# Mutating an antibody Fv against a DUF4258 domain-containing protein

This site on the DUF4258 domain-containing protein posed a problem of mixed chemistry. A binder had to accommodate an arginine-bearing loop, an acidic loop and hydrophobic strand residues, while compensating any charge it removed from water.

Target sequence: MSNYCFSLHALSMAQERDISHEWIRKTIENPDYTELREDGTMHYISAIPERKGKFLRVIINPSVQPQRIITVFFDRRVQK

Starting Fv: VH: QITLKESGPTLVKPTQTLTLTCTVSGFSLEYYEVHWIRQPPGKALEWLGVIFINKKTKYNAAFMSRLTITKDNSKNQVVLTMNNMDPVDTATYYCARLTDYEDPSSYWGQGTLVTVSS VL: DIQMTQSPSSLSASVGDRVTITCKASQDIRVYLAWYQQKPGKAPKLLIYDATNRATGVPDRFSGSGYGTDFTFTISSLQPEDIATYFCQQDYSYPYTFGQGTKLEIK

The predicted pose of the binder on its target:
């Protein structure tokens, strides 16, 4: 996590959605999936066993230093 | 409160260039993309394009030869430029923050009617 | 491009009636469909997202269903304030596309 910082929005969403910073760290460091989107954001995606395997999506702006965590949420559209 | 507001000329002559400015409030252009959509009187909405957080764009192929979307994050402004206007381009122009993966909400400006006539 | 075809193009109904509008996508868009209400001179208002979910503050009488290519929008008991044009929009792929709309009138 040394190369990442939280936006104020991401901190608020993690607290509001009861998303552990440990789940965020593991998702960034050892993701099940990654995506680079046309909007320039990098997405890290992992199933979270503590939440019945729901998929956590961590969205990062990689174009700033340190890289900024834009938001975190459980993805409503993933069909597994 | 999240708001978007379109501003610019309401009357443009054929062949002229239209420039519209979308001013946003309540969210940062660093985190959210903005779309431009238009609606000719009495007709369906037409998606024009989007500007992404990295300032790259995607345009509807029908308009891409004459369409440019730019933004200034520090001014909270997104700018639409459309060249070679024609009377068929008469429409209400909207800027919008549309539904995405995180926030299903949709936020539209009030729209501005642009009339193209001699 | 993904074409969105609505039916009917116009509809006249009485207060209290059940109203049904359909939208067909030219290819599979999974759940990536929204329903909007637009009153004259106003910007569109989102009613339904992801095919079935009501947007915040939208009354229970509005609902959506469908998956893939065939989608349905329903007003369970029409109210006078529901006079508007209704249209679907896909956000599965660019360019985003809209149905041509259904003008709803009260008899």
């Amino acid at each position: 996590m040394s190369n990442y910082c939280f936006s104020l929005h991401a901190l608020s969403m993690a607290q509001e959605r009861d998303i552990s910073h440990e789940w965020i760290r593991k998702t960034i460091e050892n993701p099940d999936y990654t995506e680079l989107r046309e909007d320039g954001t990098m997405h890290y995606i992992s199933a979270i066993p503590e939440r019945k395997g729901k998929f956590l999506r961590v969205i990062i702006n990689p174009s700033v230093q340190p890289q900024r965590i834009i938001t975190v949420f459980f993805d409503r559209r993933v069909q597994k | 409160q999240i708001t978007l507001k379109e501003s610019g000329p309401t009357l443009v002559k054929p062949t002229q260039t239209l420039t519209l400015t979308c001013t946003v409030s309540g969210f940062s252009l660093e985190y959210y993309e903005v779309h431009w959509i238009r609606q000719p009187p009495g007709k369906a909405l037409e998606w024009l394009g989007v500007i992404f957080i990295n300032k790259k764009t995607k345009y509807n192929a029908a308009f891409m030869s004459r369409l440019t979307i730019t933004k200034d994050n520090s001014k909270n402004q997104v700018v639409l430029t459309m060249n070679n206007m024609d009377p068929v381009d008469t429409a209400t122009y909207y800027c919008a923050r549309l539904t995405d993966y995180e926030d299903p909400s949709s936020y539209w400006g009030q729209g501005t009617l642009v009339t193209v006539s001699s | 491009d993904i074409q969105m075809t609505q039916s009917p193009s116009s509809l006249s109904a009485s207060v209290g009636d059940r109203v049904t509008i359909t939208c067909k996508a030219s290819q599979d868009i999974r759940v990536y469909l929204a329903w909007y209400q637009q009153k004259p001179g106003k910007a569109p208002k989102l009613l339904i997202y992801d095919a079935t979910n009501r947007a915040t503050g939208v009354p229970d009488r509005f609902s959506g269903s469908g998956y893939g290519t065939d989608f349905t929008f329903t007003i369970s008991s029409l109210q006078p304030e529901d006079i508007a044009t209704y249209f679907c929009q896909q956000d599965y792929s660019y360019p985003y596309t809209f149905g041509q709309g259904t003008k709803l009138e009260i008899k």

All structures and outcomes here came from computed predictions, not from measurement. Residues were numbered sequentially along each chain. Each variant was compared with the parent sequence, the best design up to that point, and only improvements were carried forward.

## Heavy-chain Y101A

Heavy-chain Y101, in CDR-H3, lay against target R37, R57 and F73 and hydrogen-bonded to R37. The verdict on Y101A was improved predicted binding, and it was kept. Alanine retained the F73 contact and a backbone hydrogen bond with target R76. Fitting the ring there may have cost more than its contacts returned.

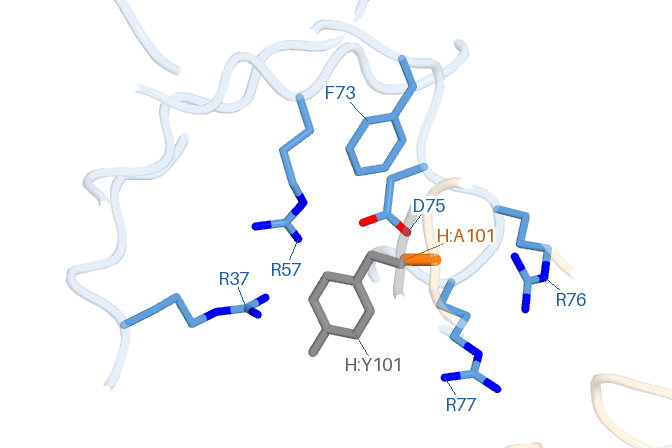
Heavy-chain Y101A near target R37, R57 and F73, with the old side chain gray, the new one orange and target residues blue. Throughout, dashed lines are the polar contacts of just the one model drawn; the text follows the consensus of the predictions, so the two can differ.

## Light-chain Y32N + D50N

Light-chain Y32 rested against target R77, and light-chain D50 formed salt bridges with target R76 and R77. Against this variant, the parent sequence held a large predicted advantage. The complex could not be modelled reliably, perhaps because the arginines lost both an aromatic neighbour and a countercharge.

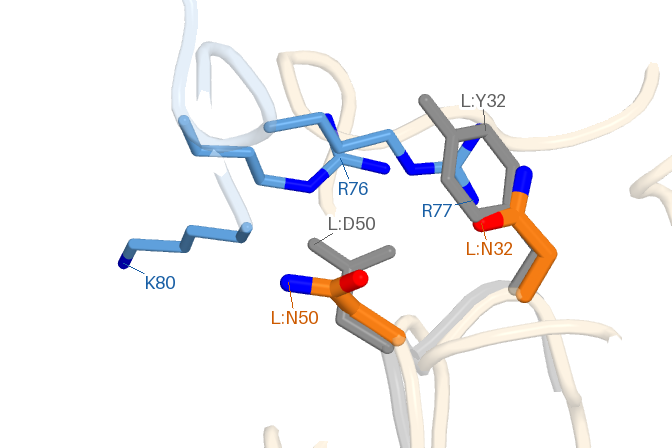
Light-chain Y32N + D50N overlaid on the parent's pose, near target R76 and R77.

## Heavy-chain E102Q + light-chain D50Y

Heavy-chain E102 paired with target R17 and touched T71 and F73, while light-chain D50 paired with target R76 and R77. With both mutations installed, the Fv was predicted to be a far inferior binder. No dependable pose emerged. Neutralizing acids that faced arginines was a plausible cause.

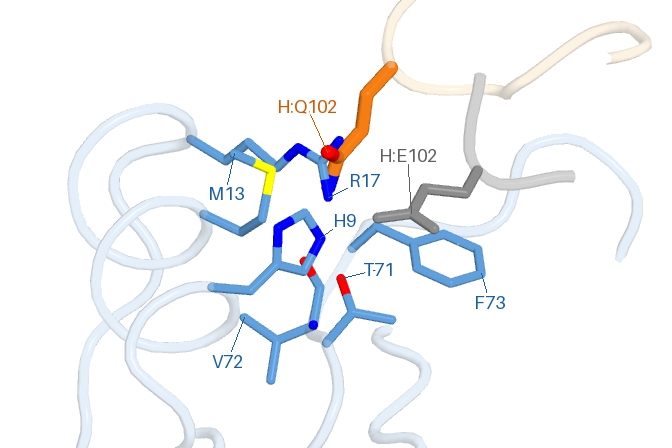
Heavy-chain E102Q overlaid on the parent's pose, near target R17, T71 and F73.

## Heavy-chain Y31L

Heavy-chain Y31, in CDR-H1, spanned target S7, H9 and I70. The computed verdict on Y31L was reduced binding. Leucine reached only H9, which heavy-chain Y32 no longer touched. Despite new CDR-H2 contacts with target E38, a branched side chain seemed a poor substitute for the broad ring.

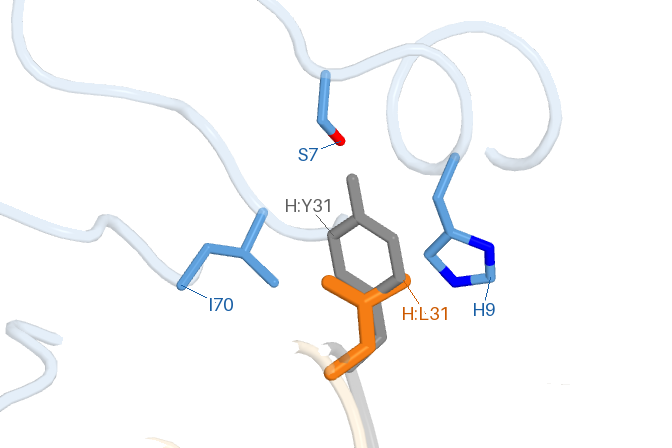
Heavy-chain Y31L beside target S7, H9 and I70.

## Heavy-chain Y31V + light-chain R30Y

Heavy-chain Y31 covered that same patch, and light-chain R30 hydrogen-bonded to the backbone of target K80. The prediction favored the parent sequence by a wide margin. Valine kept target H9 and I70 but lost S7, and light-chain Y30 found no stable contact. Either loss could have contributed.

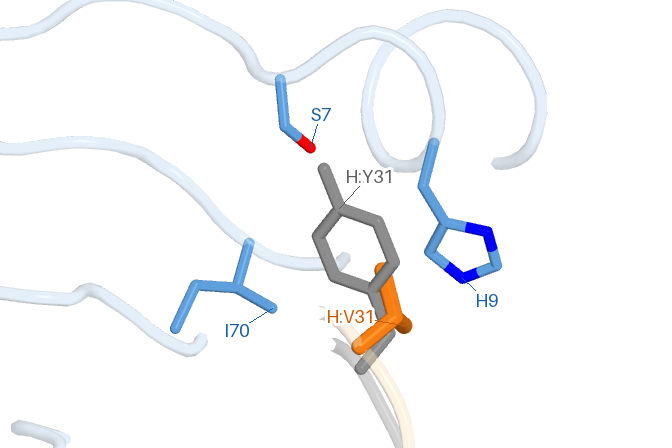
Heavy-chain Y31V beside target S7, H9 and I70.

## Heavy-chain N54Y + light-chain A51G

Heavy-chain N54 hydrogen-bonded to the backbone of target D39, whereas light-chain A51 had no consistent target contact. With this pair installed, the Fv was a superior binder in the model, and both mutations were kept.

Heavy-chain Y54 lay across target T41, N61 and I70 and hydrogen-bonded to N61, though heavy-chain E102 lost target T71. A ring with a polar tip plausibly suited this partly hydrophobic strand surface. The glycine stayed out of the interface, but an indirect contribution could not be excluded.

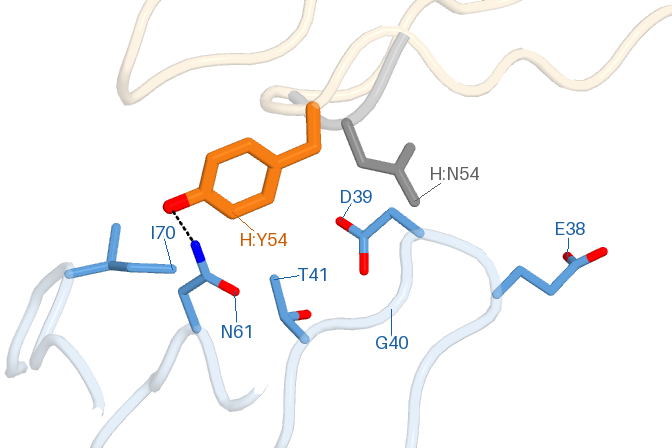
Heavy-chain N54Y among target D39, T41, N61 and I70.

## Light-chain R30D + Y32E

Light-chain R30 held target K80, and light-chain Y32 flanked target R77. The verdict was greatly reduced predicted binding. The glutamate formed a salt bridge with R77, but light-chain D30 and V31 both lacked contact with K80. An extra ion pair apparently could not replace the lost packing and hydrogen bond.

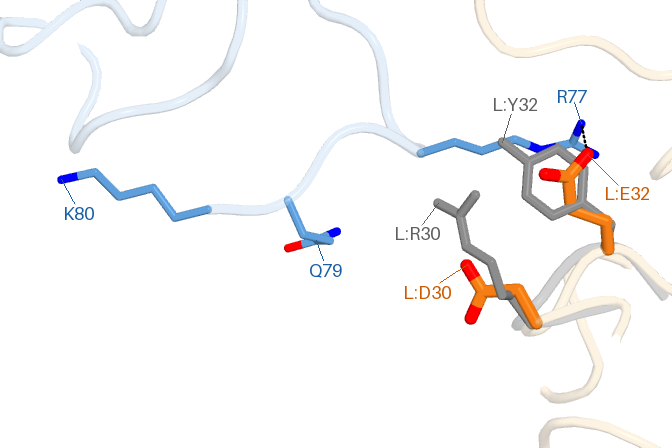
Light-chain R30D + Y32E near target R77, Q79 and K80.

## Heavy-chain E102A

Heavy-chain E102 formed a salt bridge with target R17 and touched F73. In predicted binding, the advantage went to the parent sequence. Alanine kept only F73, and heavy-chain P104 lost target R76. This single mutation suggested that reaching R17 with an acid was worthwhile.

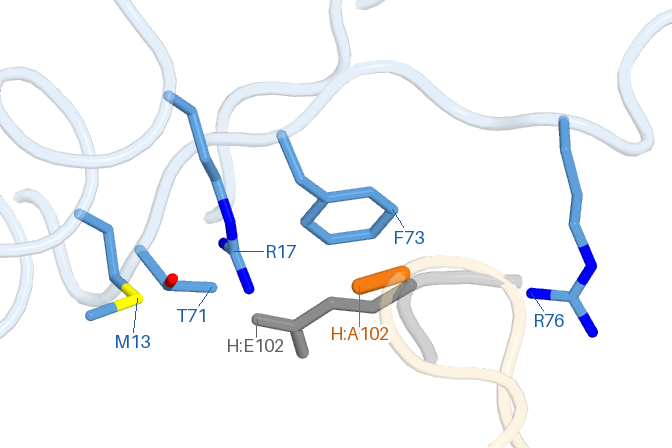
Heavy-chain E102A near target R17 and F73.

## Heavy-chain A101Y

Heavy-chain A101 made a backbone hydrogen bond with target R76. With tyrosine restored, the Fv was predicted to be an inferior binder. The ring touched target R37, R57, F73 and D75 and hydrogen-bonded to R37, so lost contacts could not explain the result. Crowding or desolvation of charged groups might.

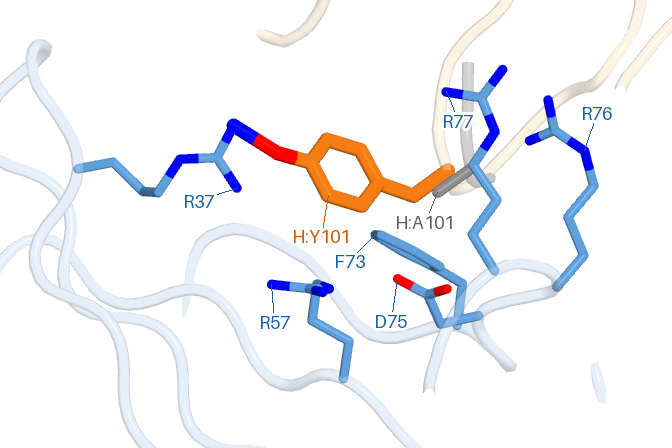
Heavy-chain A101Y among target R37, R57, F73 and D75.

## Heavy-chain D100M + light-chain Y49F

Heavy-chain D100 made a backbone hydrogen bond with target R76, which light-chain Y49 only grazed. The computed verdict was sharply reduced binding. The Fv's placement became uncertain. Removing an acid near R76 may have mattered, but its effect was not separated from that of the missing hydroxyl.

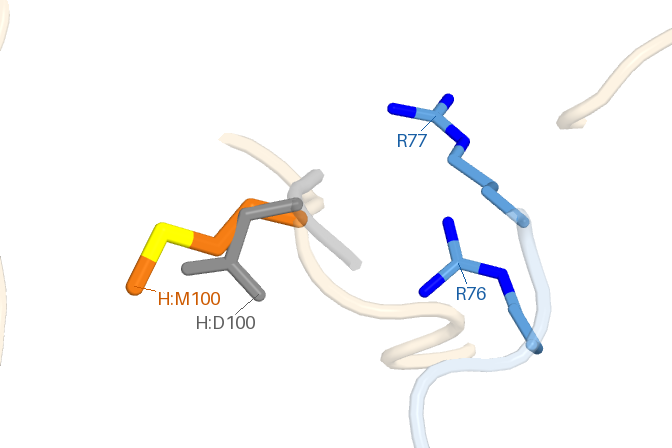
Heavy-chain D100M overlaid on the parent's pose, near target R76 and R77.

## Heavy-chain E102P + light-chain D50N

Heavy-chain E102 countered the charge of target R17, as light-chain D50 did for target R76 and R77. The parent sequence came out far ahead in predicted binding. The variant gave no trustworthy pose. Besides the loss of charge, proline may have distorted CDR-H3.

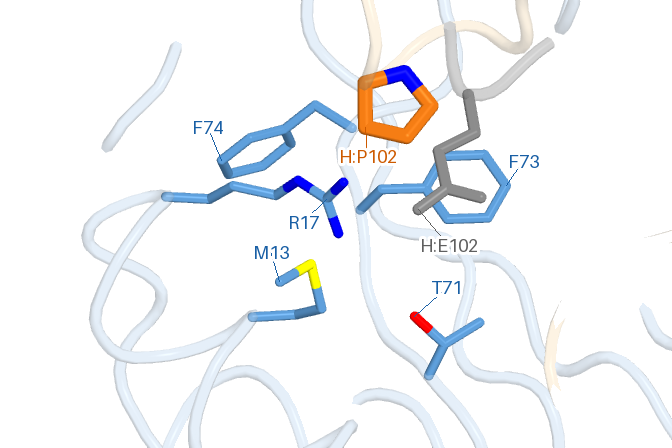
Heavy-chain E102P near target M13, R17 and F73.

## Heavy-chain A101I + P104W

Heavy-chain A101 and P104 both met target R76, through a backbone hydrogen bond and packing, respectively. With these mutations installed, the Fv was expected to bind far more weakly. Its contacts could not be assigned reliably. Either larger side chain might have crowded the target loop or reshaped CDR-H3.

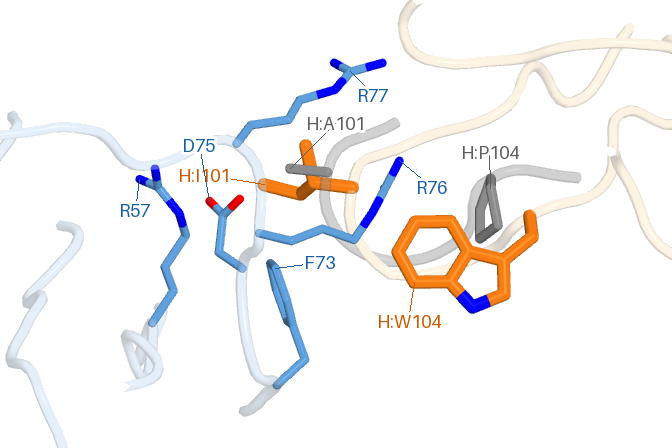
Heavy-chain A101I + P104W near target F73, D75 and R76.

## Heavy-chain E102L + light-chain D50E

Heavy-chain E102 bridged to target R17, and light-chain D50 to target R76 and R77. The verdict was much weaker predicted binding, and the model settled on no clear arrangement. Leucine could not form an ion pair, and the longer glutamate may have misplaced its carboxylate.

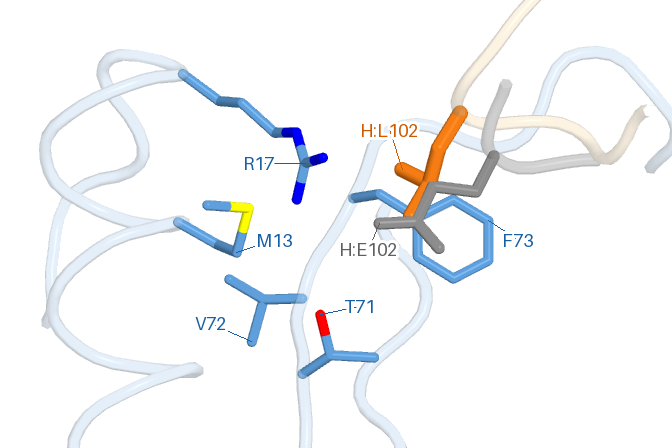
Heavy-chain E102L near target M13, R17 and F73.

## Heavy-chain K55G + K58N

Heavy-chain K55 had no lasting target contact, while heavy-chain K58 formed a salt bridge with target E38. The predicted advantage went to the variant, which became the parent sequence.

Heavy-chain N58 touched and hydrogen-bonded to target E38, and heavy-chain F52 also reached it, while the glycine made no stable contact. A shorter polar side chain may have fitted more closely, or glycine may have eased the loop's turn. Neither was tested alone.

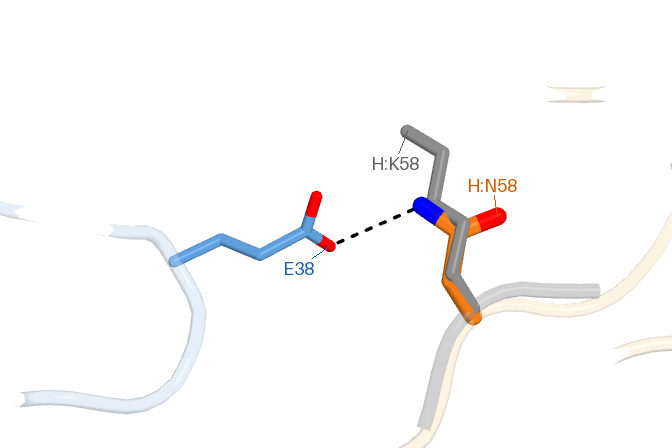
Heavy-chain K58N beside target E38.

## Heavy-chain E102Y + light-chain D91E

Heavy-chain E102 paired with target R17, and light-chain D91 with target R77. With both replaced, the Fv was an inferior binder in the model. Light-chain E91 preserved its salt bridge, while the tyrosine lay against target R17 and F73 without one. The missing ion pair was a likely cause, though packing around target R76 and R77 also thinned.

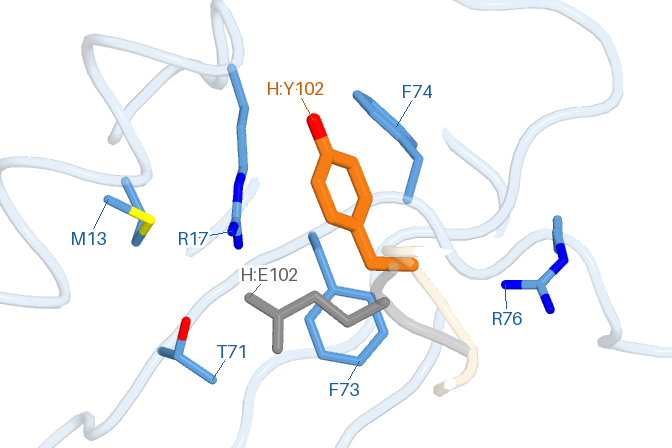
Heavy-chain E102Y near target R17 and F73.

## Heavy-chain D100E + light-chain D50A

Heavy-chain D100 made a backbone hydrogen bond with target R76, and light-chain D50 paired with target R76 and R77. The computed verdict was greatly reduced binding. No credible pose was obtained. Losing the light-chain carboxylate seemed the simplest explanation, although the longer heavy-chain acid could have contributed.

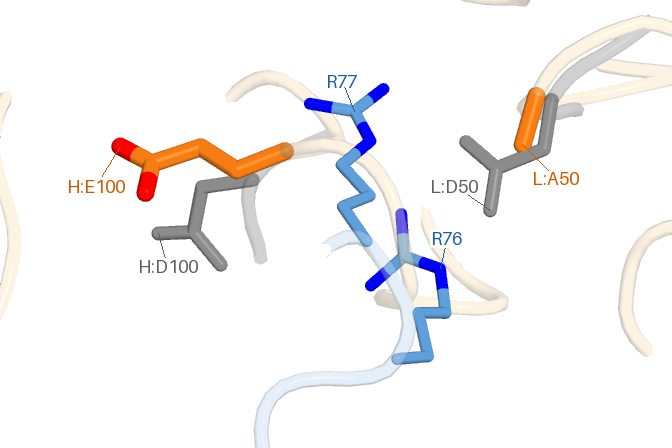
Heavy-chain D100E + light-chain D50A overlaid on the parent's pose, near target R76 and R77.

## What the predictions favored

The best design carried heavy-chain N54Y + K55G + K58N + Y101A and light-chain A51G. It had a confidently modelled interface and was predicted to bind far better than the starting Fv.

Final Fv: VH: QITLKESGPTLVKPTQTLTLTCTVSGFSLEYYEVHWIRQPPGKALEWLGVIFIYGKTNYNAAFMSRLTITKDNSKNQVVLTMNNMDPVDTATYYCARLTDAEDPSSYWGQGTLVTVSS VL: DIQMTQSPSSLSASVGDRVTITCKASQDIRVYLAWYQQKPGKAPKLLIYDGTNRATGVPDRFSGSGYGTDFTFTISSLQPEDIATYFCQQDYSYPYTFGQGTKLEIK

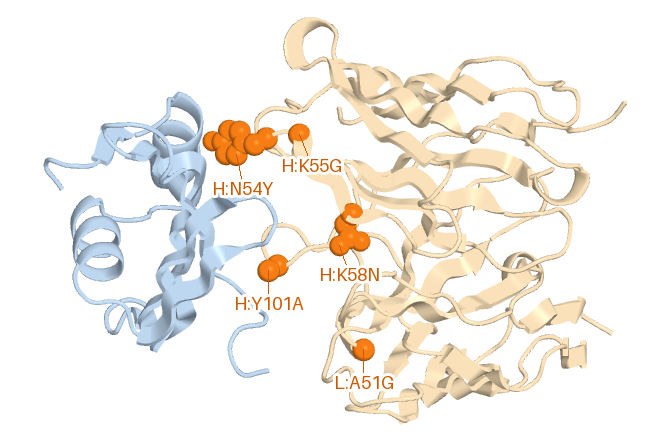
The whole final complex, with the target pale blue, the binder pale orange and side chains that differ from the start as orange spheres.

The predictions favored acids facing the target's arginines: heavy-chain E102 at R17, light-chain D50 at R76 and R77, and light-chain D91 at R77. Of these, only E102 was mutated alone. Every variant that altered D50 lost a reliable pose, but each carried a second mutation. Around these pairs, heavy-chain D100, A101 and P104 held target R76, while light-chain Y32 and R30 held target R77 and K80.

Tyrosine was favored at heavy-chain position 31, over target S7, H9 and I70, and appeared to suit heavy-chain position 54, over target T41, N61 and I70. Heavy-chain position 101 did best with the small alanine, and a neutral amide at heavy-chain position 58 sufficed for target E38.

The predictions argued against neutralizing the arginine-facing acids, adding bulk to CDR-H3 near target R76, or trading light-chain R30 and Y32 together for acids. Extra contacts or salt bridges did not by themselves ensure better predicted binding.